Client: The target is bacterial flavodoxin: MRKAIVYTSVHHGNTEKLVKRIAEECQVDLIDAIKQMNADLNDYDMIGFASGIYYSKFHQSILKFSEENLSADKKVFLICTYGGSANFKSIEQILNKKHASVVGKFGCKGYDTFGPFKLVGGIAKGHPDEEDMKNAVDFVKGLH

The starting minibinder is: QYSKEELIEKIMELYRENPDKLPSEEYKEPVEPVPGEPPSREEYLEIIENDLKFLSLEQLRIAYERLKAQV

A model of the two together, with the target as the first chain:
């Protein structure tokens, strides 16, 4: 089974840490959505989309990439890093239009200094941690 | 003295009265927040109010005092 993870990670590198750890321990290709705006995803049996939360949404590069590059009826999994709470709604709206089969969703805390969080030195400091990394790897290994 | 809800409202009053203290896009001038359309002031305030709900009472006290000192 060939898997890819299309990801974007800015600011603190929270999402990048997770997806690089997954790629070390699983057979997955990584696609940086900012650097590679287009790819033929039809070569993969399963596609992951991984992002932090920016203004209550997945990063726009992921939303645009999925809209422009994902064929209908694909198997998809989702990965989210967040300061406050996970939010998959933005990407799920696109996936529903494409009739994607969402086979799993994983989220974990990530260090966040946006807005008022900066006033207290950030929240979720130290996350993603080693346990988060192990859980992310196990999540991907458990996908069928 | 103040509950979490009271502290959140006091912080929100400071942001409403001091819009130059809303999150600086210069620190966040990363990728576009929304394609072709930045968040409005009202949208920023809503996002901040939601985010404040994730702070502890002690964190809210610290945030309030630090923001107050900046205005």
């Amino acid at each position: 089974m060939r898997k890819a993870i299309v990801y974007t990670s800015v600011h603190h590198g929270n999402t990048e840490k997770l997806v690089k750890r997954i790629a070390e321990e699983c057979q997955v290709d990584l696609i940086d959505a900012i650097k590679q705006m287009n790819a033929d995803l039809n070569d993969y049996d399963m596609i992951g989309f991984a992002s932090g939360i920016y203004y209550s949404k997945f990063h726009q590069s992921i939303l645009k990439f999925s809209e422009e590059n994902l064929s209908a009826d694909k198997k998809v999994f989702l990965i989210c890093t967040y300061g406050g709470s996970a939010n998959f709604k933005s990407i799920e709206q696109i996936l529903n239009k494409k009739h994607a089969s969402v086979v799993g969703k994983f989220g974990c805390k990530g260090y966040d200094t946006f807005g008022p969080f900066k006033l207290v030195g950030g929240i979720a400091k130290g996350h993603p941690d080693e346990e988060d990394m192990k859980n992310a790897v196990d999540f991907v290994k458990g996908l069928h | 003295q103040y509950s979490k809800e009271e502290l959140i409202e006091k912080i929100m009053e400071l942001y409403r009265e001091n819009p130059d203290k809303l999150p600086s896009e210069e620190y966040k001038e990363p990728v576009e927040p929304v394609p072709g359309e930045p968040p409005s002031r009202e949208e920023y305030l809503e996002i901040i109010e939601n985010d404040l709900k994730f702070l502890s009472l002690e964190q809210l006290r610290i945030a309030y005092e630090r923001l107050k000192a900046q205005v």

Consultant: All the structures and effects discussed here come from computational predictions of the binding interface, not from measurements.

Client: The first candidate has K to E at position 28, L to H at 55 and A to V at 63. What happens?

Consultant: Predicted binding is greatly reduced. Originally, the binder's K28 grazes target Y55, its loop residue L55 rests on F117, and A63 in helix 4 meets L119. The new complex has no reliable placement, so blame is uncertain, though polar histidine may suit F117 less than leucine does. The starting design remains the template, the best so far on which each candidate is built.

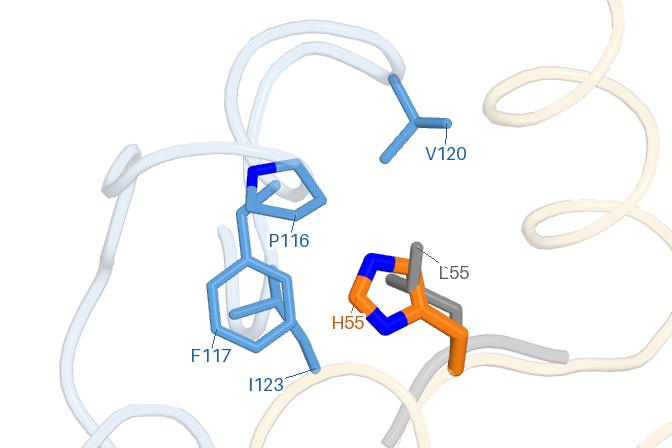
L to H at position 55 near target P116, F117 and V120, with the old side chain gray, the new one orange and target residues blue. Only one of the repeated predictions is pictured each time, with dashes for its possible hydrogen bonds; the text goes by what most predictions agree on, which may be fewer bonds.

Client: What about V to I at position 34 and R to K at 66?

Consultant: Predicted binding is essentially unchanged. In a binder loop, I34 reaches target Q60 more fully than valine. In helix 4, K66 preserves arginine's packing against target L119 and its hydrogen bond to that residue's backbone, so either long, basic side chain seems adequate. The template stays.

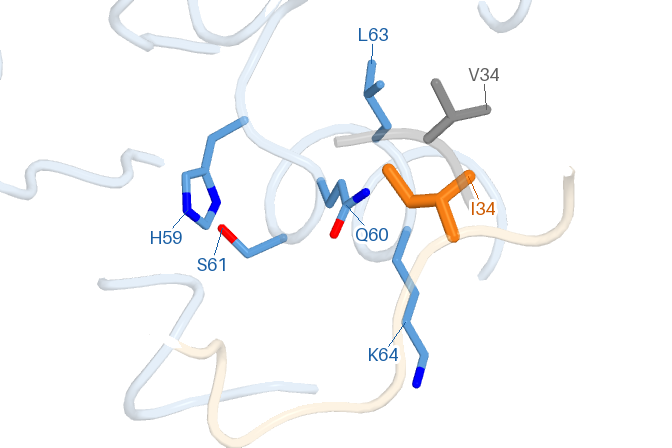
V to I at position 34 near target H59 and Q60, with the old binder overlaid on the new pose.

Client: And Y to K at position 15, Q to E at 59 and I to F at 62?

Consultant: That is a poorer predicted binder, and it is dropped. In helix 1, lysine gives up tyrosine's faint contact with target G115, P116 and L119. Both helix 4 positions still touch target V120. Added charge or bulk beside this nonpolar patch may be unwelcome, but the effects cannot be separated.

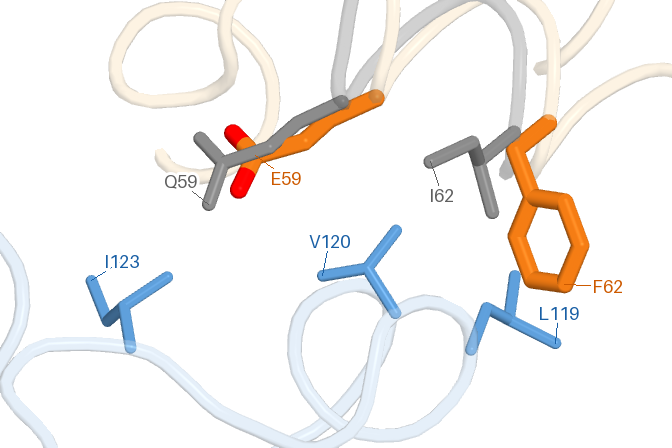
I to F at position 62 and Q to E at 59, near target L119, V120 and I123.

Client: How does V to A at position 34 fare with D to L at 51?

Consultant: Predicted binding is improved, making this the template. A34 loses a marginal contact with target Q60. In helix 3, D51 holds a charge against target F117, whereas L51 nestles among F114, P116 and F117. Giving those nonpolar rings a nonpolar partner is the likelier explanation, although the swaps come together.

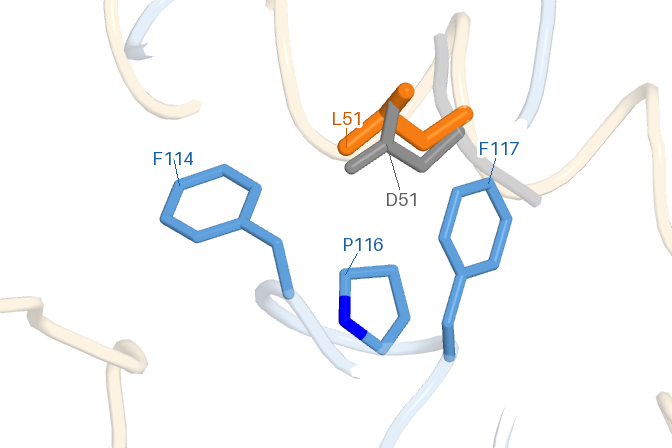
D to L at position 51 beside target F114, P116 and F117.

Client: Next is L to A at position 52 with L to M at 67.

Consultant: Predicted binding is reduced, so neither is kept. Position 52 in helix 3 still touches target P116, and M67 in helix 4 meets L119 more fully than leucine. Alanine probably covers the proline less well, though the contacts alone do not explain the decline.

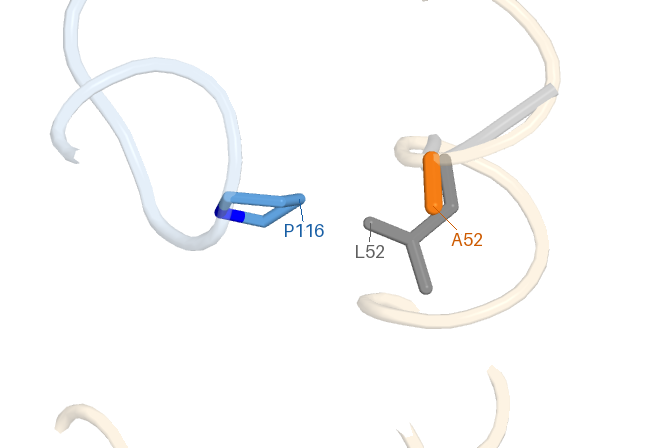
L to A at position 52 beside target P116.

Client: What comes of E to D at position 37 and F to S at 54?

Consultant: The pair makes a poorer predicted binder. Loop position 37 has no lasting target contact either way. F54 in helix 3 spans target G84, S85 and F117, while serine reaches only G84. Losing the broad aromatic face plausibly explains the result. The template stands.

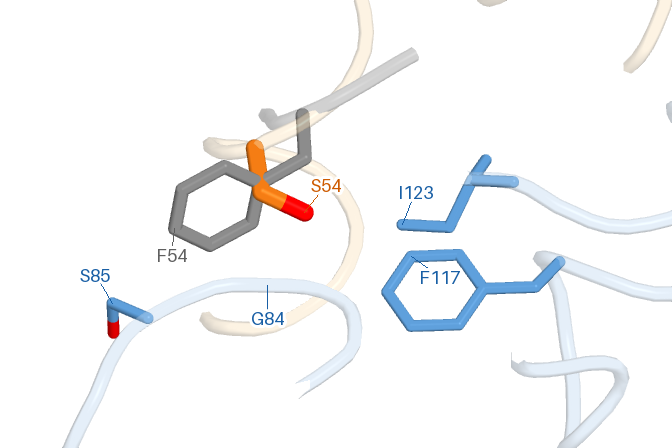
F to S at position 54 near target G84, S85 and F117.

Client: Suppose we take V to I at position 31 and I to T at 62?

Consultant: Predicted binding is about the same, and the template is retained. Either residue at 31, in helix 2, only brushes target I34. T62 sits against target V120 as isoleucine does, suggesting that a smaller branched side chain suffices there.

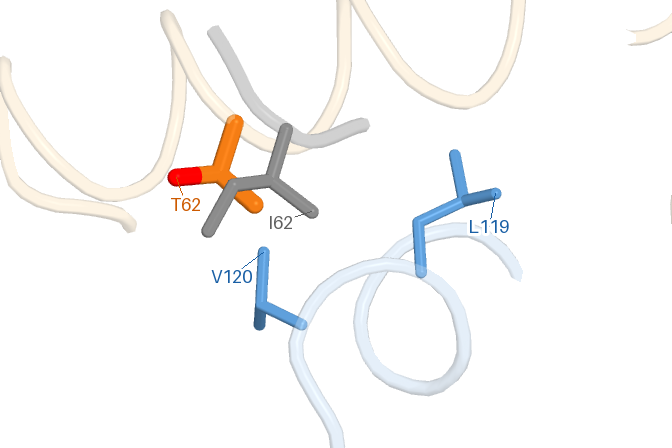
I to T at position 62 near target L119 and V120.

Client: What about P to V at position 30, P to Y at 33 and I to F at 47?

Consultant: This is a better predicted binder and becomes the template. In helix 2, V30 engages target Y55 and F114, where proline has no stable contact. Y33 trades proline's contacts with target M37 and K64 for packing on H59 and a backbone-to-backbone hydrogen bond with Q60. Unlike proline, tyrosine has a backbone NH available for such bonds. In helix 3, F47 keeps target Y55 and adds F114.

The binder also shifts, bringing its E26 against target F114 and G115 and into a salt bridge with K118. Helix 2 seems better engaged, but no single swap can take the credit.

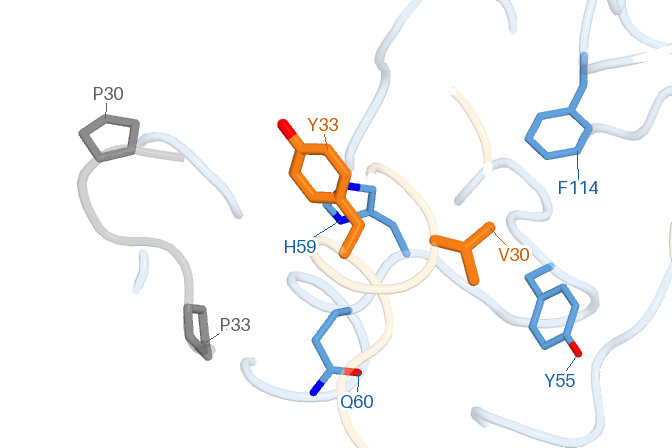
P to Y at position 33 and P to V at 30 near target Y55, H59, Q60 and F114, with the old binder overlaid on the new pose.

Client: Then P to Q at position 35, F to Y at 47 and A to L at 63?

Consultant: Predicted binding is sharply reduced, and the candidate is discarded. Loop position 35 still touches target Q60, and 63 still touches L119. Y47 keeps target Y55 but trades F114 for P116, while binder L51 also loses F114 and Y33 loses its backbone bond. The added hydroxyl may fit poorly among the rings, or leucine may crowd L119.

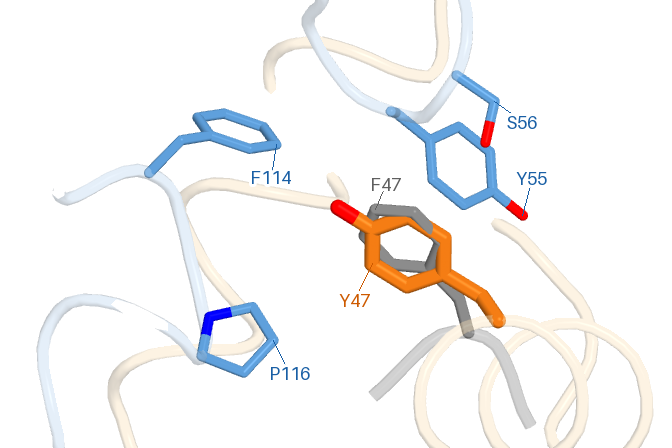
F to Y at position 47 near target Y55, F114 and P116.

Client: How about F to M at position 47 and I to M at 62?

Consultant: It is a poorer predicted binder, so the template holds. The methionines keep the same partners, target Y55 and F114 for 47 and V120 for 62. However, binder E26 loses its salt bridge and Y33 its backbone bond. A flexible chain at 47 may brace the interface less well than a rigid ring.

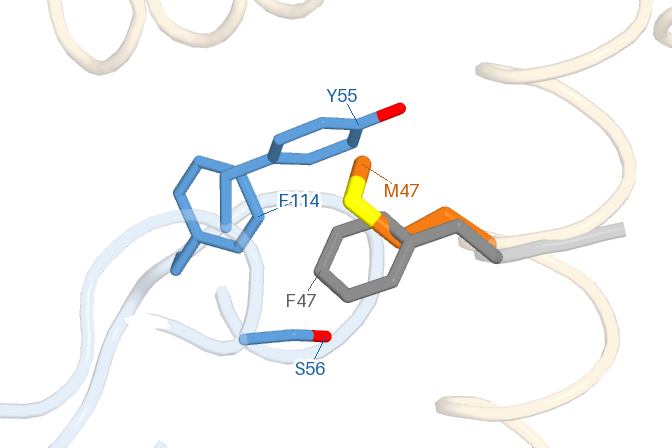
F to M at position 47 near target Y55, S56 and F114.

Client: And Y to A at position 44 with F to H at 54?

Consultant: Predicted binding is reduced, and both swaps are left behind. In helix 3, Y44 skims target F114, while A44 meets Y55 in a shifted pose. H54 keeps target G84 and F117 but loses S85, and the salt bridge to K118 disappears. As with serine, a more polar residue at 54 seems a weak substitute for phenylalanine.

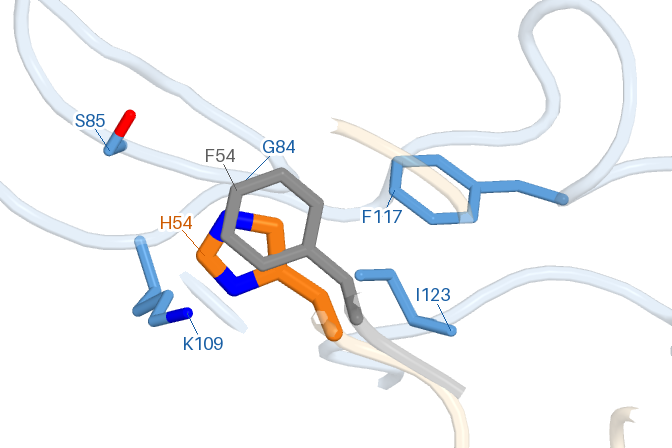
F to H at position 54 near target G84, S85 and F117.

Client: What do Y to W at position 44 and R to Y at 66 give?

Consultant: They give a poorer predicted binder, which is not adopted. W44 contacts target F114 more fully, but binder E26 loses both F114 and its salt bridge. Y66 still lies against target L119, without the backbone hydrogen bond that arginine and lysine make. Either loss could outweigh the added packing.

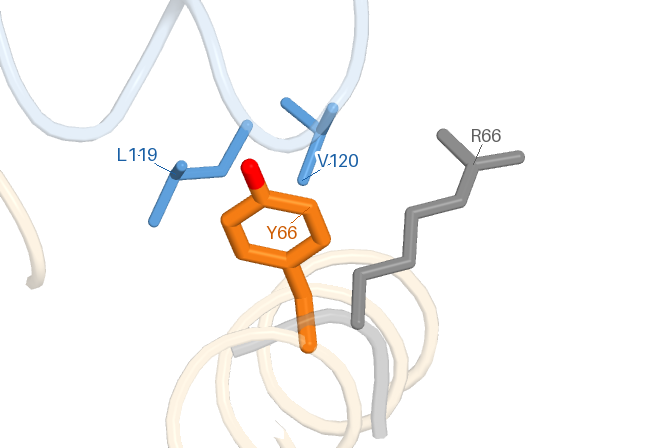
R to Y at position 66 beside target L119 and V120.

Client: Now E to P at position 29 and L to W at 51?

Consultant: Predicted binding is strongly reduced, leaving the template as it is. E29 in helix 2 packs against target H11 and hydrogen bonds to it; proline does neither and may distort the helix. W51 adds target Y55 to leucine's partners, but the binder moves, losing the K118 salt bridge and Y33's backbone bond. Tryptophan may be too bulky here.

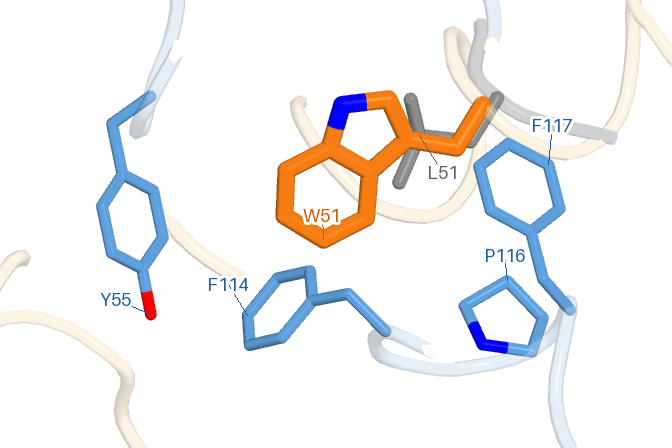
L to W at position 51 among target Y55, F114, P116 and F117.

Client: What about L to I at position 14 and E to D at 26?

Consultant: Predicted binding is improved, and this becomes the template. Position 14 in helix 1 has no persistent target contact either way. In helix 2, D26 keeps target F114 and the K118 salt bridge, and hydrogen bonds to the G115 backbone where glutamate only packs. Binder E29 also gains F114. The shorter acid may fit this loop more neatly, though an indirect effect of I14 is possible.

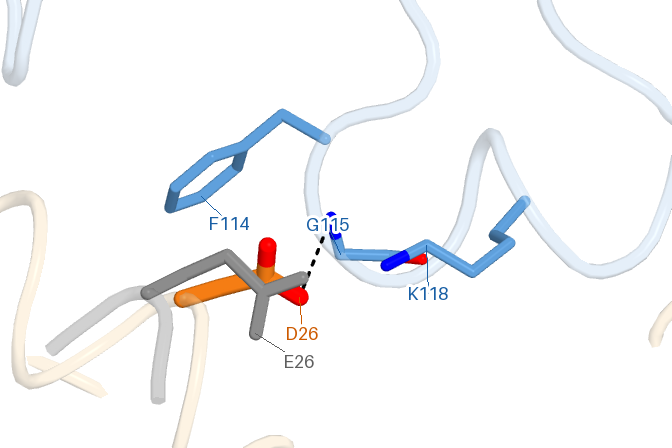
E to D at position 26 near target F114, G115 and K118.

Client: And D to E at position 26 with F to I at 47?

Consultant: The result is a much poorer predicted binder, and the template is kept. E26 retains both the hydrogen bond and the salt bridge. I47 touches target Y55 but loses F114, and binder E32 and Y33 lose their backbone bonds to Q60. Since glutamate serves in earlier templates, the missing ring at 47 is the stronger suspect.

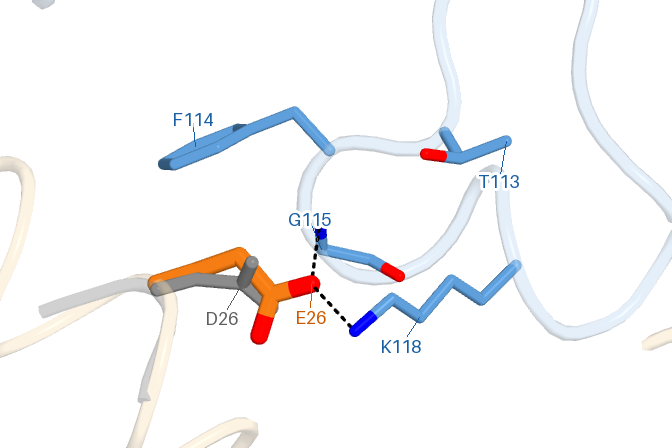
D to E at position 26 near target F114, G115 and K118.

Client: What happens with A to L at position 34 and L to R at 52?

Consultant: Predicted binding is greatly reduced, so neither carries forward. A34 now rests on target Y55, whereas leucine merely grazes Y54. R52 abandons target P116, a nonpolar surface ill suited to a charge. The binder shifts, losing the K118 salt bridge and the hydrogen bond from E29 to target H11. Either swap could unseat it.

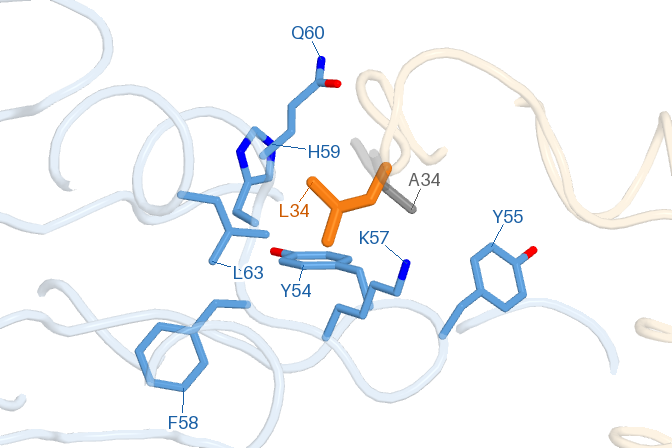
A to L at position 34 near target Y54, Y55 and Q60.

Client: Which design is best overall?

Consultant: The template carrying I14, D26, V30, Y33, A34, F47 and L51. It is a far better predicted binder than the start, with a confidently modelled interface. Its sequence is: QYSKEELIEKIMEIYRENPDKLPSEDYKEVVEYAPGEPPSREEYLEFIENLLKFLSLEQLRIAYERLKAQV

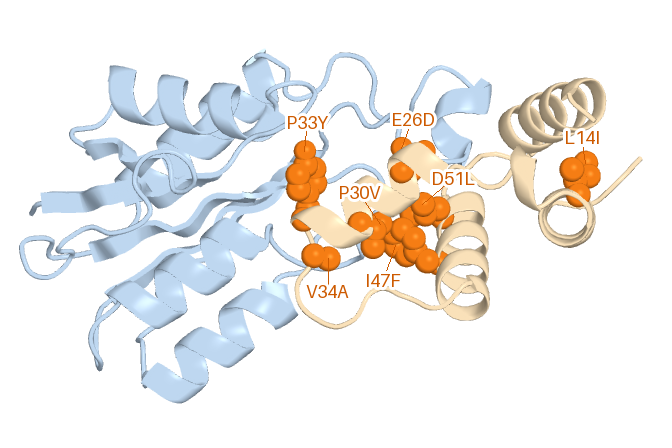
The whole final complex, with the target pale blue, the binder pale orange and side chains that differ from the start as orange spheres.

Client: So what does this target want from a binder?

Consultant: The predictions favor well-fitted nonpolar side chains over target Y55, F114, P116 and F117: valine at binder position 30, phenylalanine at 47 and 54, isoleucine at 48, and leucine at 51, 52 and 55. Around that core, they favor an acid at 26, preferably aspartate, for target G115 and K118, glutamate at 29 for H11, tyrosine at 33 by H59 and Q60, and alanine at 34. Against target L119 and V120, they favor a compact branched residue at 62, alanine at 63, and arginine or lysine at 66.

Most swaps come in groups, so individual preferences are inferences. The predictions argue against charge at 51 or 52, polar replacements at 54 or 55, proline at 29, and replacing F47. They also discourage extra bulk, such as tryptophan at 51 or anything larger than alanine at 63, and added packing that costs the surrounding hydrogen bonds and salt bridge.